Mutating a minibinder against a phage protein

The binder covers a patch of a phage protein where strands, helices and loops meet, mixing hydrophobic side chains with charged ones. All structures and outcomes here are computed rather than measured, and real binding may differ.

Target sequence: MSTTAFLDKLDYRQLQFCRDECERRIRAIQEEEKKVAWAVTDRGLIFGWFRTEDYLKAVELLARKAAERWELADKENPETKYELNLYIEGNRLPLSEYNALFADGEWG

The 91-residue helical binder starts as: GLTYREKERLRKALEDMVKNQNKISYMLAVADYAGNLREDEQEDFVELTFEALKKMSKKAAKKVVKVMLESKNATIRKLGKRLAEKLAAAQ

Predicted complex (target, then binder):
Amino acid sequence: MSTTAFLDKLDYRQLQFCRDECERRIRAIQEEEKKVAWAVTDRGLIFGWFRTEDYLKAVELLARKAAERWELADKENPETKYELNLYIEGNRLPLSEYNALFADGEWG
Amino acid sequence: GLTYREKERLRKALEDMVKNQNKISYMLAVADYAGNLREDEQEDFVELTFEALKKMSKKAAKKVVKVMLESKNATIRKLGKRLAEKLAAAQ
């Protein structure tokens, strides 16, 4: 059953309860302890995640990617050096999401 | 598949690529991203990227595919071939 189909079955009081329950759950998520994961990105696309304590590893990866792009720009079109948009993004994640991000060993 | 957040980031990067069809750096960001994808994420990437390629000039779309086909990364080359096939079938 879709969310829309479920909501269509509810009367006014049930809808008010759902609204209030959603607000309560959202607040709990917002108040959950958070931890920063570092996302190494290229124009918004994440190509590396690192734990809070591994910021310098994130910087190292960024530097390697930047050097790769710089060398390519010299070969193709030097103006593309001014178009580079590589950065490290700090993502404050609820601790549960932080732990899940690194749980499978895919990152870090 | 790609998560909701991953899809949103990809859509924004593709939208920017479509707006900047003369700038290879946008194409490279999308191409390199493809190399990090697990098999279960690759279909989402191909679908979203193909829709963006259809909004680009024929020349620019071919450049994106060329960048992918010339990659040292086998996954990127594979996905570039899939996109080339979809473009050929659409034209």
């Amino acid at each position: 059953m879709s969310t829309t189909a479920f909501l269509d079955k509810l009367d006014y009081r049930q809808l008010q309860f759902c609204r209030d329950e959603c607000e309560r759950r959202i607040r709990a998520i917002q108040e959950e302890e958070k931890k920063v994961a570092w996302a190494v990105t290229d124009r918004g696309l994440i190509f590396g995640w690192f734990r809070t304590e591994d910021y310098l590893k994130a910087v190292e990866l960024l530097a390697r990617k930047a050097a790769e792009r710089w060398e390519l720009a010299d070969k193709e079109n030097p103006e593309t050096k001014y178009e580079l948009n590589l950065y490290i993004e700090g993502n404050r994640l609820p601790l549960s999401e932080y732990n899940a991000l690194f749980a499978d060993g895919e990152w870090g | 598949g790609l998560t909701y957040r991953e899809k949103e980031r990809l859509r924004k990067a593709l939208e920017d690529m479509v707006k900047n069809q003369n700038k290879i750096s946008y194409m490279l960001a999308v191409a390199d991203y493809a190399g990090n994808l697990r098999e279960d994420e690759q279909e989402d990437f191909v679908e979203l990227t193909f829709e963006a390629l259809k909004k680009m000039s024929k020349k620019a779309a071919k450049k994106v595919v060329k960048v992918m086909l010339e990659s040292k990364n086998a996954t990127i080359r594979k996905l570039g071939k899939r996109l080339a096939e979809k473009l050929a079938a659409a034209q």

Each variant is made from, and compared with, the parent, meaning the best design so far. Mutations are always in the binder, and target residues are identified as such.

1. Problem: Does A29→I/N36→T make a better or a worse binder? Solution: A better one, by prediction. In helix 2, A29 rests against target D42 and R43, and the larger isoleucine also reaches target L45 and R69. T36 settles against target F47, which N36 only grazes, and Y33 now meets that ring too. Fuller hydrophobic packing probably helps, though neither mutation can take sole credit. This variant becomes the parent.

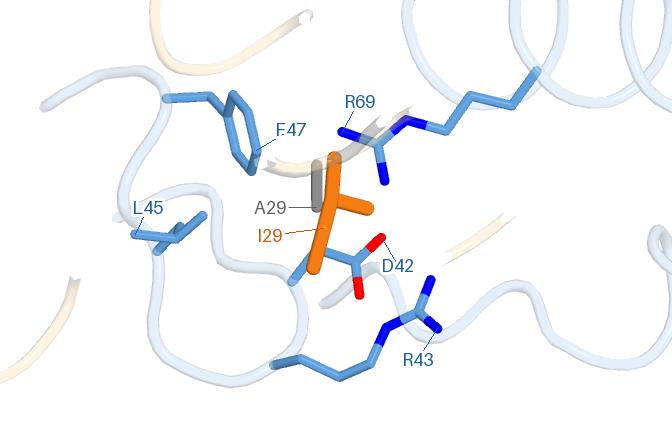
A29→I, with the old side chain gray, the new one orange, and target D42, R43, L45, F47 and R69 blue. These views use one predicted model apiece and draw its polar contacts as dashes; the description keeps to bonds found in a majority of the models.

2. Problem: Is binding preserved in the R9→L/Y26→Q/D32→M/K63→Q variant? Solution: No, predicted binding is greatly reduced. In the parent, R9 lies against target G44 and I46, Y26 leans on target R43, and D32 forms salt bridges with target K65 and R69, while K63 is peripheral. Methionine cannot make those bridges, which may matter, but the variant has no reliable placement in which to check.

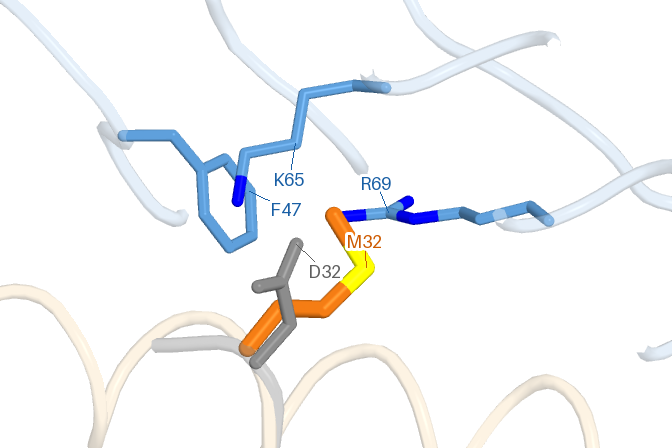
D32→M laid onto the parent's pose, beside target F47, K65 and R69.

3. Problem: Should S25→N/I29→S be avoided? Solution: Yes, modelled binding drops. S25 hydrogen-bonds to target R43 and E83, whereas asparagine only skims the surface. S29 gains a hydrogen bond to target D42 but gives up isoleucine's packing against target R43, L45 and R69. The new bond apparently does not repay the combined losses.

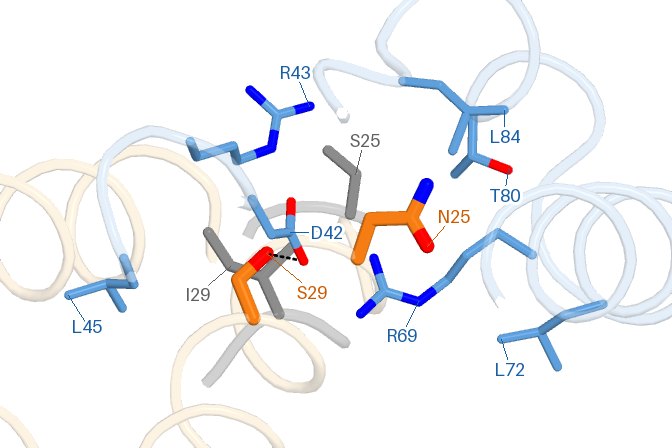
S25→N/I29→S among target D42, R43, L45, R69 and T80.

4. Problem: Will the target be bound less tightly after A13→F/S25→K/I29→D/Y33→H? Solution: Yes, far less tightly, according to the prediction. A13, I29 and Y33 all touch target L45 in the parent, and S25 bonds to target R43 and E83. The new arrangement is uncertain, but phenylalanine may crowd this patch, and D29 would bring a negative charge up to target D42.

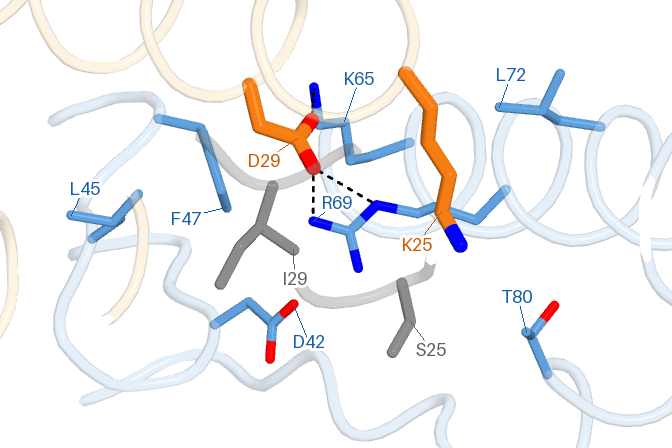
S25→K/I29→D with target D42, L45, F47, R69 and T80.

5. Problem: Is the binder better or worse with I24→V/T36→Y? Solution: It is predicted to be much worse. The shorter V24 loses isoleucine's contact with target T80. Y36 stays against target F47 and adds packing and a hydrogen bond with target K65, while D32 stops packing against that lysine. Tyrosine may be intruding on D32, or the loss at position 24 may dominate. Either way, new contacts need not mean a better design.

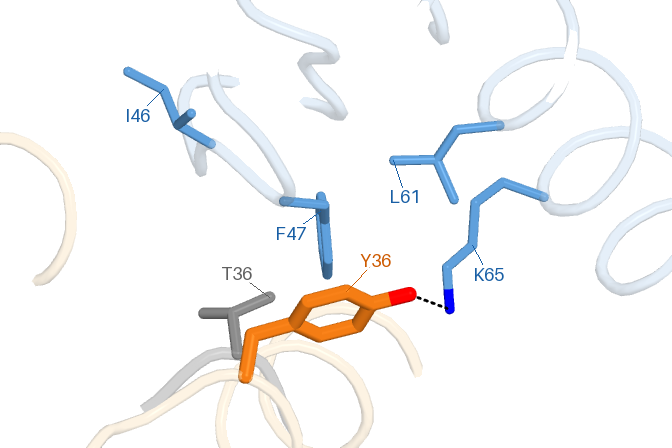
T36→Y with target I46, F47, L61 and K65.

6. Problem: Does binding hold up under D32→P/K63→L? Solution: No, it is expected to fall sharply. K63, in helix 4, only brushes target N77, so suspicion falls on position 32. Proline removes the charge that pairs with target K65 and R69, and it may distort helix 2 because it lacks a backbone NH. No dependable complex emerges to confirm this.

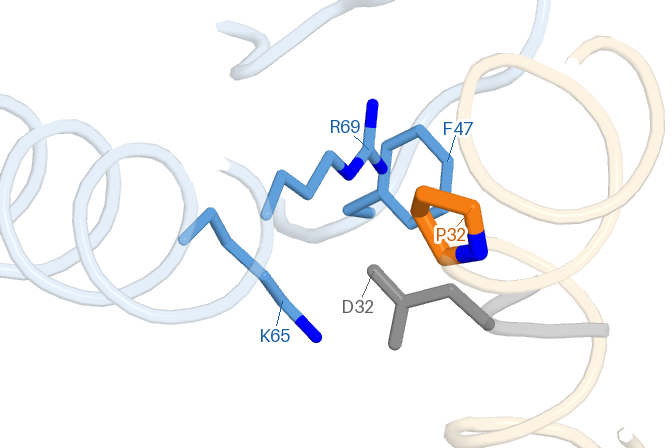
D32→P superimposed on the parent's pose, with target F47, K65 and R69.

7. Problem: Is L10→W/I29→N/D32→F/R38→Y a combination to avoid? Solution: Yes, computed binding drops steeply. L10 and R38 make only glancing contact in the parent, while I29 and D32 are central. Making position 29 polar and position 32 uncharged plausibly sacrifices both packing and salt bridges, although the variant's own contacts cannot be established.

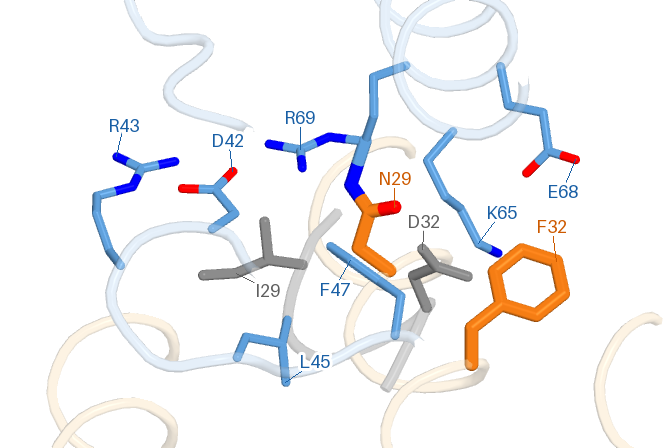
I29→N/D32→F facing target D42, R43, F47, K65 and R69.

8. Problem: Will the target be held less tightly after E6→L/L10→W/L28→V/D32→E? Solution: No, more tightly, the model predicts. In helix 1, E6 has no consistent partner, whereas L6 lies against target I46. W10, like the leucine before it, just grazes target L45. V28 keeps the contact with target L72, and E32 keeps the salt bridges to target K65 and R69. The hydrophobic contact at position 6 may help, but no mutation is isolated here. All four pass into the new parent.

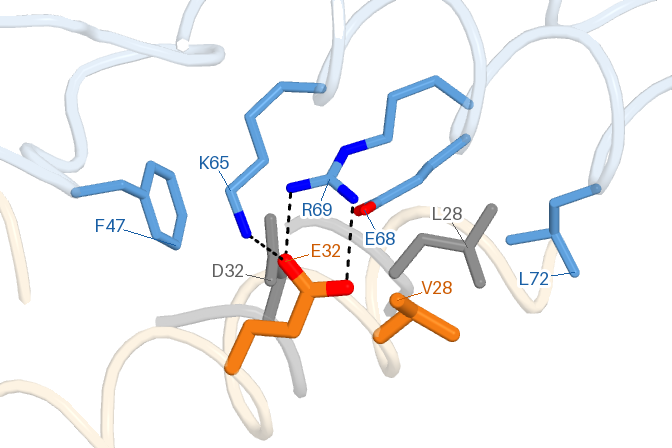
L28→V/D32→E with target F47, K65, E68, R69 and L72.

9. Problem: Does W10→L/E32→D give a better or a worse binder? Solution: A better one, as modelled. Both positions return to their starting residues. L10 packs against target L45, which tryptophan hardly engages, and D32 has the same target partners as E32. Leucine's fit is a plausible cause, though the shorter acid may contribute. The previous gain therefore seems to come from E6→L, L28→V or both. This variant is now the parent.

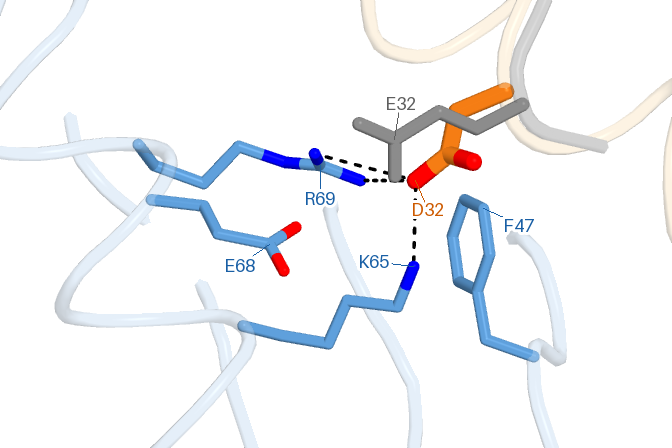
E32→D beside target F47, K65, E68 and R69.

10. Problem: Is binding preserved with L6→V/D32→N? Solution: No, a large reduction is predicted. V6 loses what is only a faint contact with target I46. N32 is about the size of aspartate but neutral, so the salt bridges to target K65 and R69 vanish, and contact with target F47 also fades. Since both aspartate and glutamate appear in improved variants, the negative charge is probably what counts.

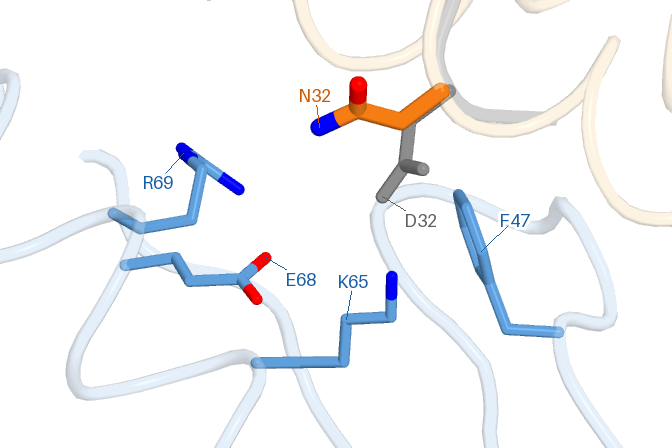
D32→N beside target F47, K65, E68 and R69.

11. Problem: Should we avoid R9→E/L10→F/K23→E/I29→R? Solution: Yes, expected binding drops heavily. In the parent, R9 bonds to the backbone of target G44 and pairs with target E89, while K23 pairs with target E83. Glutamates would turn both attractions into repulsions, and F10 and R29 may be too bulky for their sites. With the binder's position unresolved, these remain inferences.

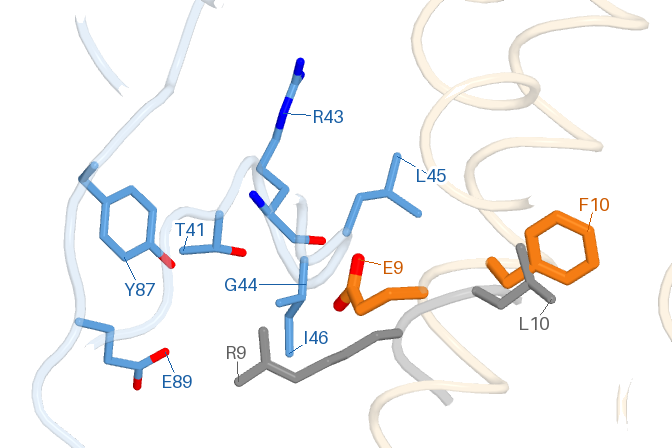
R9→E/L10→F near target G44, L45, I46 and E89.

12. Problem: Will binding be looser after I24→N/S25→L/Y26→Q/Y33→M? Solution: Yes, much looser in the prediction. S25 makes little contact in this parent, but I24 sits against target L72 and E76, Y26 links target R43 and E83, and Y33 covers target L45, I46 and F47. Removing the isoleucine and both rings probably strips much of the packing from helix 2, and the model finds no convincing way to seat the variant.

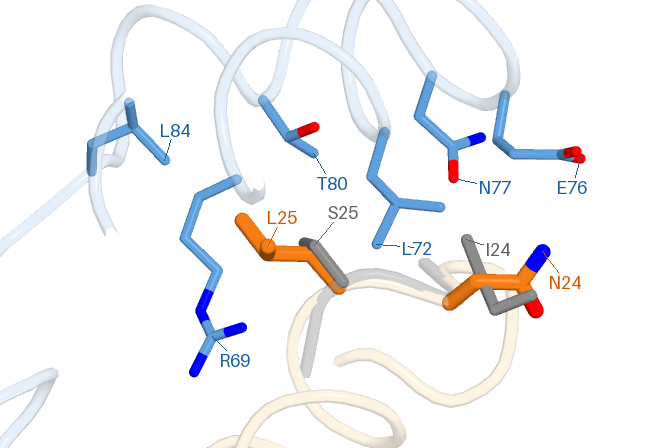
I24→N/S25→L laid onto the parent's pose, with target L72, E76, N77 and T80.

13. Problem: Does I29→V/R38→Q leave the binder better or worse? Solution: Worse, by computation. Valine, one carbon smaller, still meets target D42, R43 and F47 but no longer reaches target R69. In the loop, Q38 loses arginine's contact with target E106, and K23 and I24 also shed contacts. Shorter reach at either mutated position could be responsible.

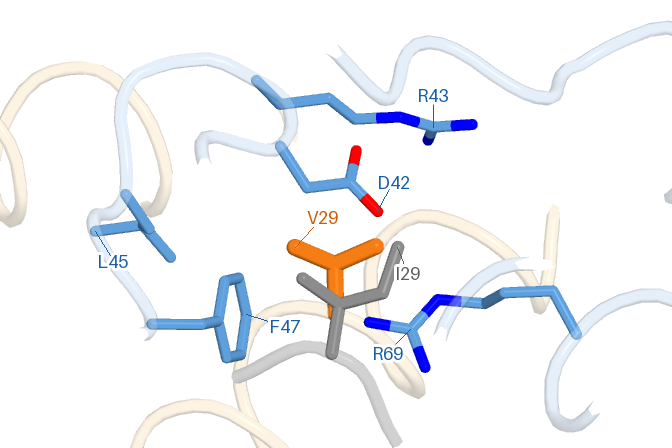
I29→V among target D42, R43, L45, F47 and R69.

14. Problem: Is binding maintained in the I29→A/R38→K variant? Solution: No, predicted binding is reduced. K38 stays against target E106 and adds a salt bridge to it, but A29 only brushes the residues that isoleucine packs against. K23 also loses its salt bridge to target E83. An underfilled site at position 29 is the likelier cause, in keeping with variants 1, 3 and 13.

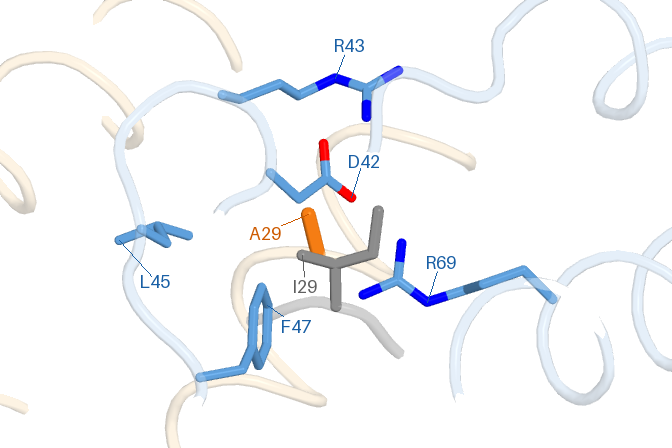
I29→A among target D42, R43, L45, F47 and R69.

15. Problem: Should I24→N/T36→Y be avoided? Solution: Yes, modelled binding drops a long way. N24 hydrogen-bonds to target E76, but packing against target L72 and a backbone bond to target N77 are lost. Y36 keeps target F47 and trades threonine's contact with target W107 for packing and a hydrogen bond with target K65. As in variant 5, tyrosine arrives as I24 departs, so their effects cannot be separated.

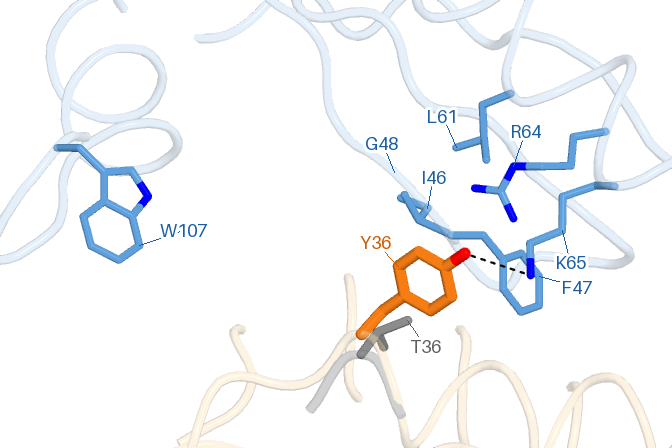
T36→Y with target F47, L61, K65 and W107.

16. Problem: Will the target be bound less tightly after L10→M/D16→W/K23→L/Y33→K? Solution: Yes, far weaker binding is expected. W16 and L23 cannot keep the parent's salt bridges to target R43 and E83, and M10 alters a contact with target L45. K33 would put a charge where tyrosine covers hydrophobic target L45, I46 and F47. Any of these may hurt, and the modelled complex is too uncertain to say which.

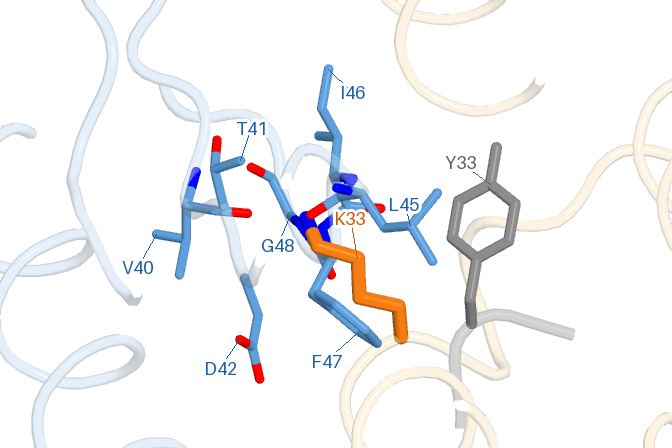
Y33→K overlaid on the parent's pose, with target L45, I46 and F47.

17. Problem: Does Y33→Q/R38→E produce a better or a worse binder? Solution: A far worse one, the model suggests. Glutamine lacks the ring that spans target L45, I46 and F47, and E38 would face acidic target E106 in place of arginine. Lost packing and charge repulsion are both plausible, though there is no trustworthy structure to show either.

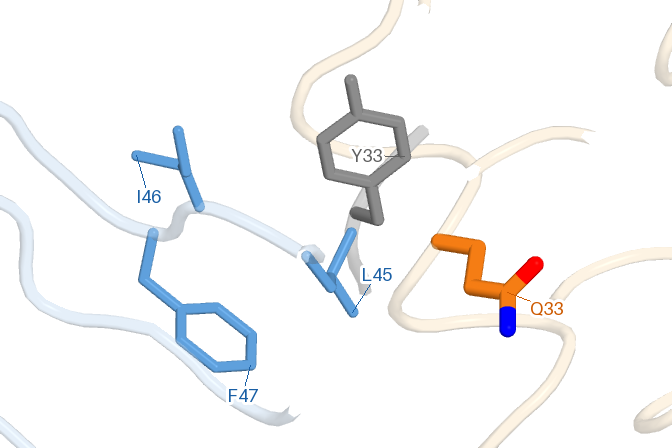
Y33→Q beside target L45, I46 and F47.

18. Problem: Is binding preserved after A13→S/N22→M/K23→Q/T36→E? Solution: No, it is computed to be much reduced. N22 scarcely meets the target, but A13 touches target L45, K23 pairs with target E83, and T36 lies against target F47 and W107. Adding polarity at hydrophobic contacts while removing a salt bridge may explain the result, although the new contacts are unknown.

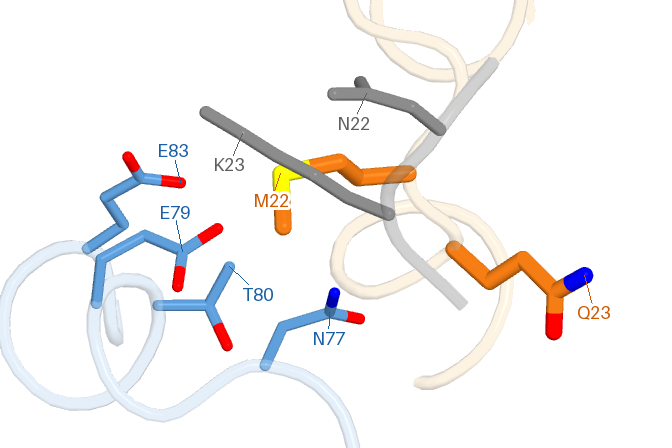
N22→M/K23→Q laid onto the parent's pose, with target N77, E79, T80 and E83.

The best design overall is variant 9, which differs from the start by E6→L/L28→V/A29→I/N36→T and is predicted to bind far better, with a confidently modelled interface.

Its sequence is: GLTYRLKERLRKALEDMVKNQNKISYMVIVADYAGTLREDEQEDFVELTFEALKKMSKKAAKKVVKVMLESKNATIRKLGKRLAEKLAAAQ

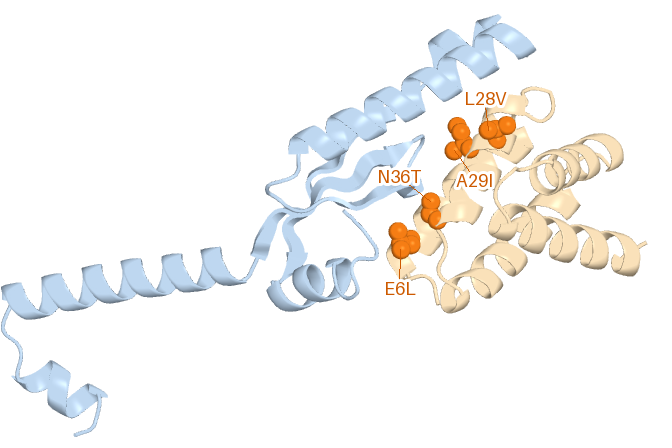
The whole final complex, with the target pale blue, the binder pale orange, and side chains that differ from the start as orange spheres.

What does this target want from a binder? The predictions favor a helix 2 that presents I29 to target D42, R43, F47 and R69, Y33 to the hydrophobic strand at target L45 to F47, and an acid at position 32 to target K65 and R69. Around these, they favor I24 and V28 against target L72, a compact T36 against target F47 and W107, and L10 and A13 against target L45. At the rim, the best design matches charges, pairing R9, D16 and K23 with target E89, R43 and E83 respectively.

Because every variant combines mutations, these individual preferences are inferred. With that caution, the predictions argue against shrinking position 29 or making it polar, neutralizing position 32, replacing Y33, reversing the rim charges, or giving up I24 while placing a tyrosine at position 36.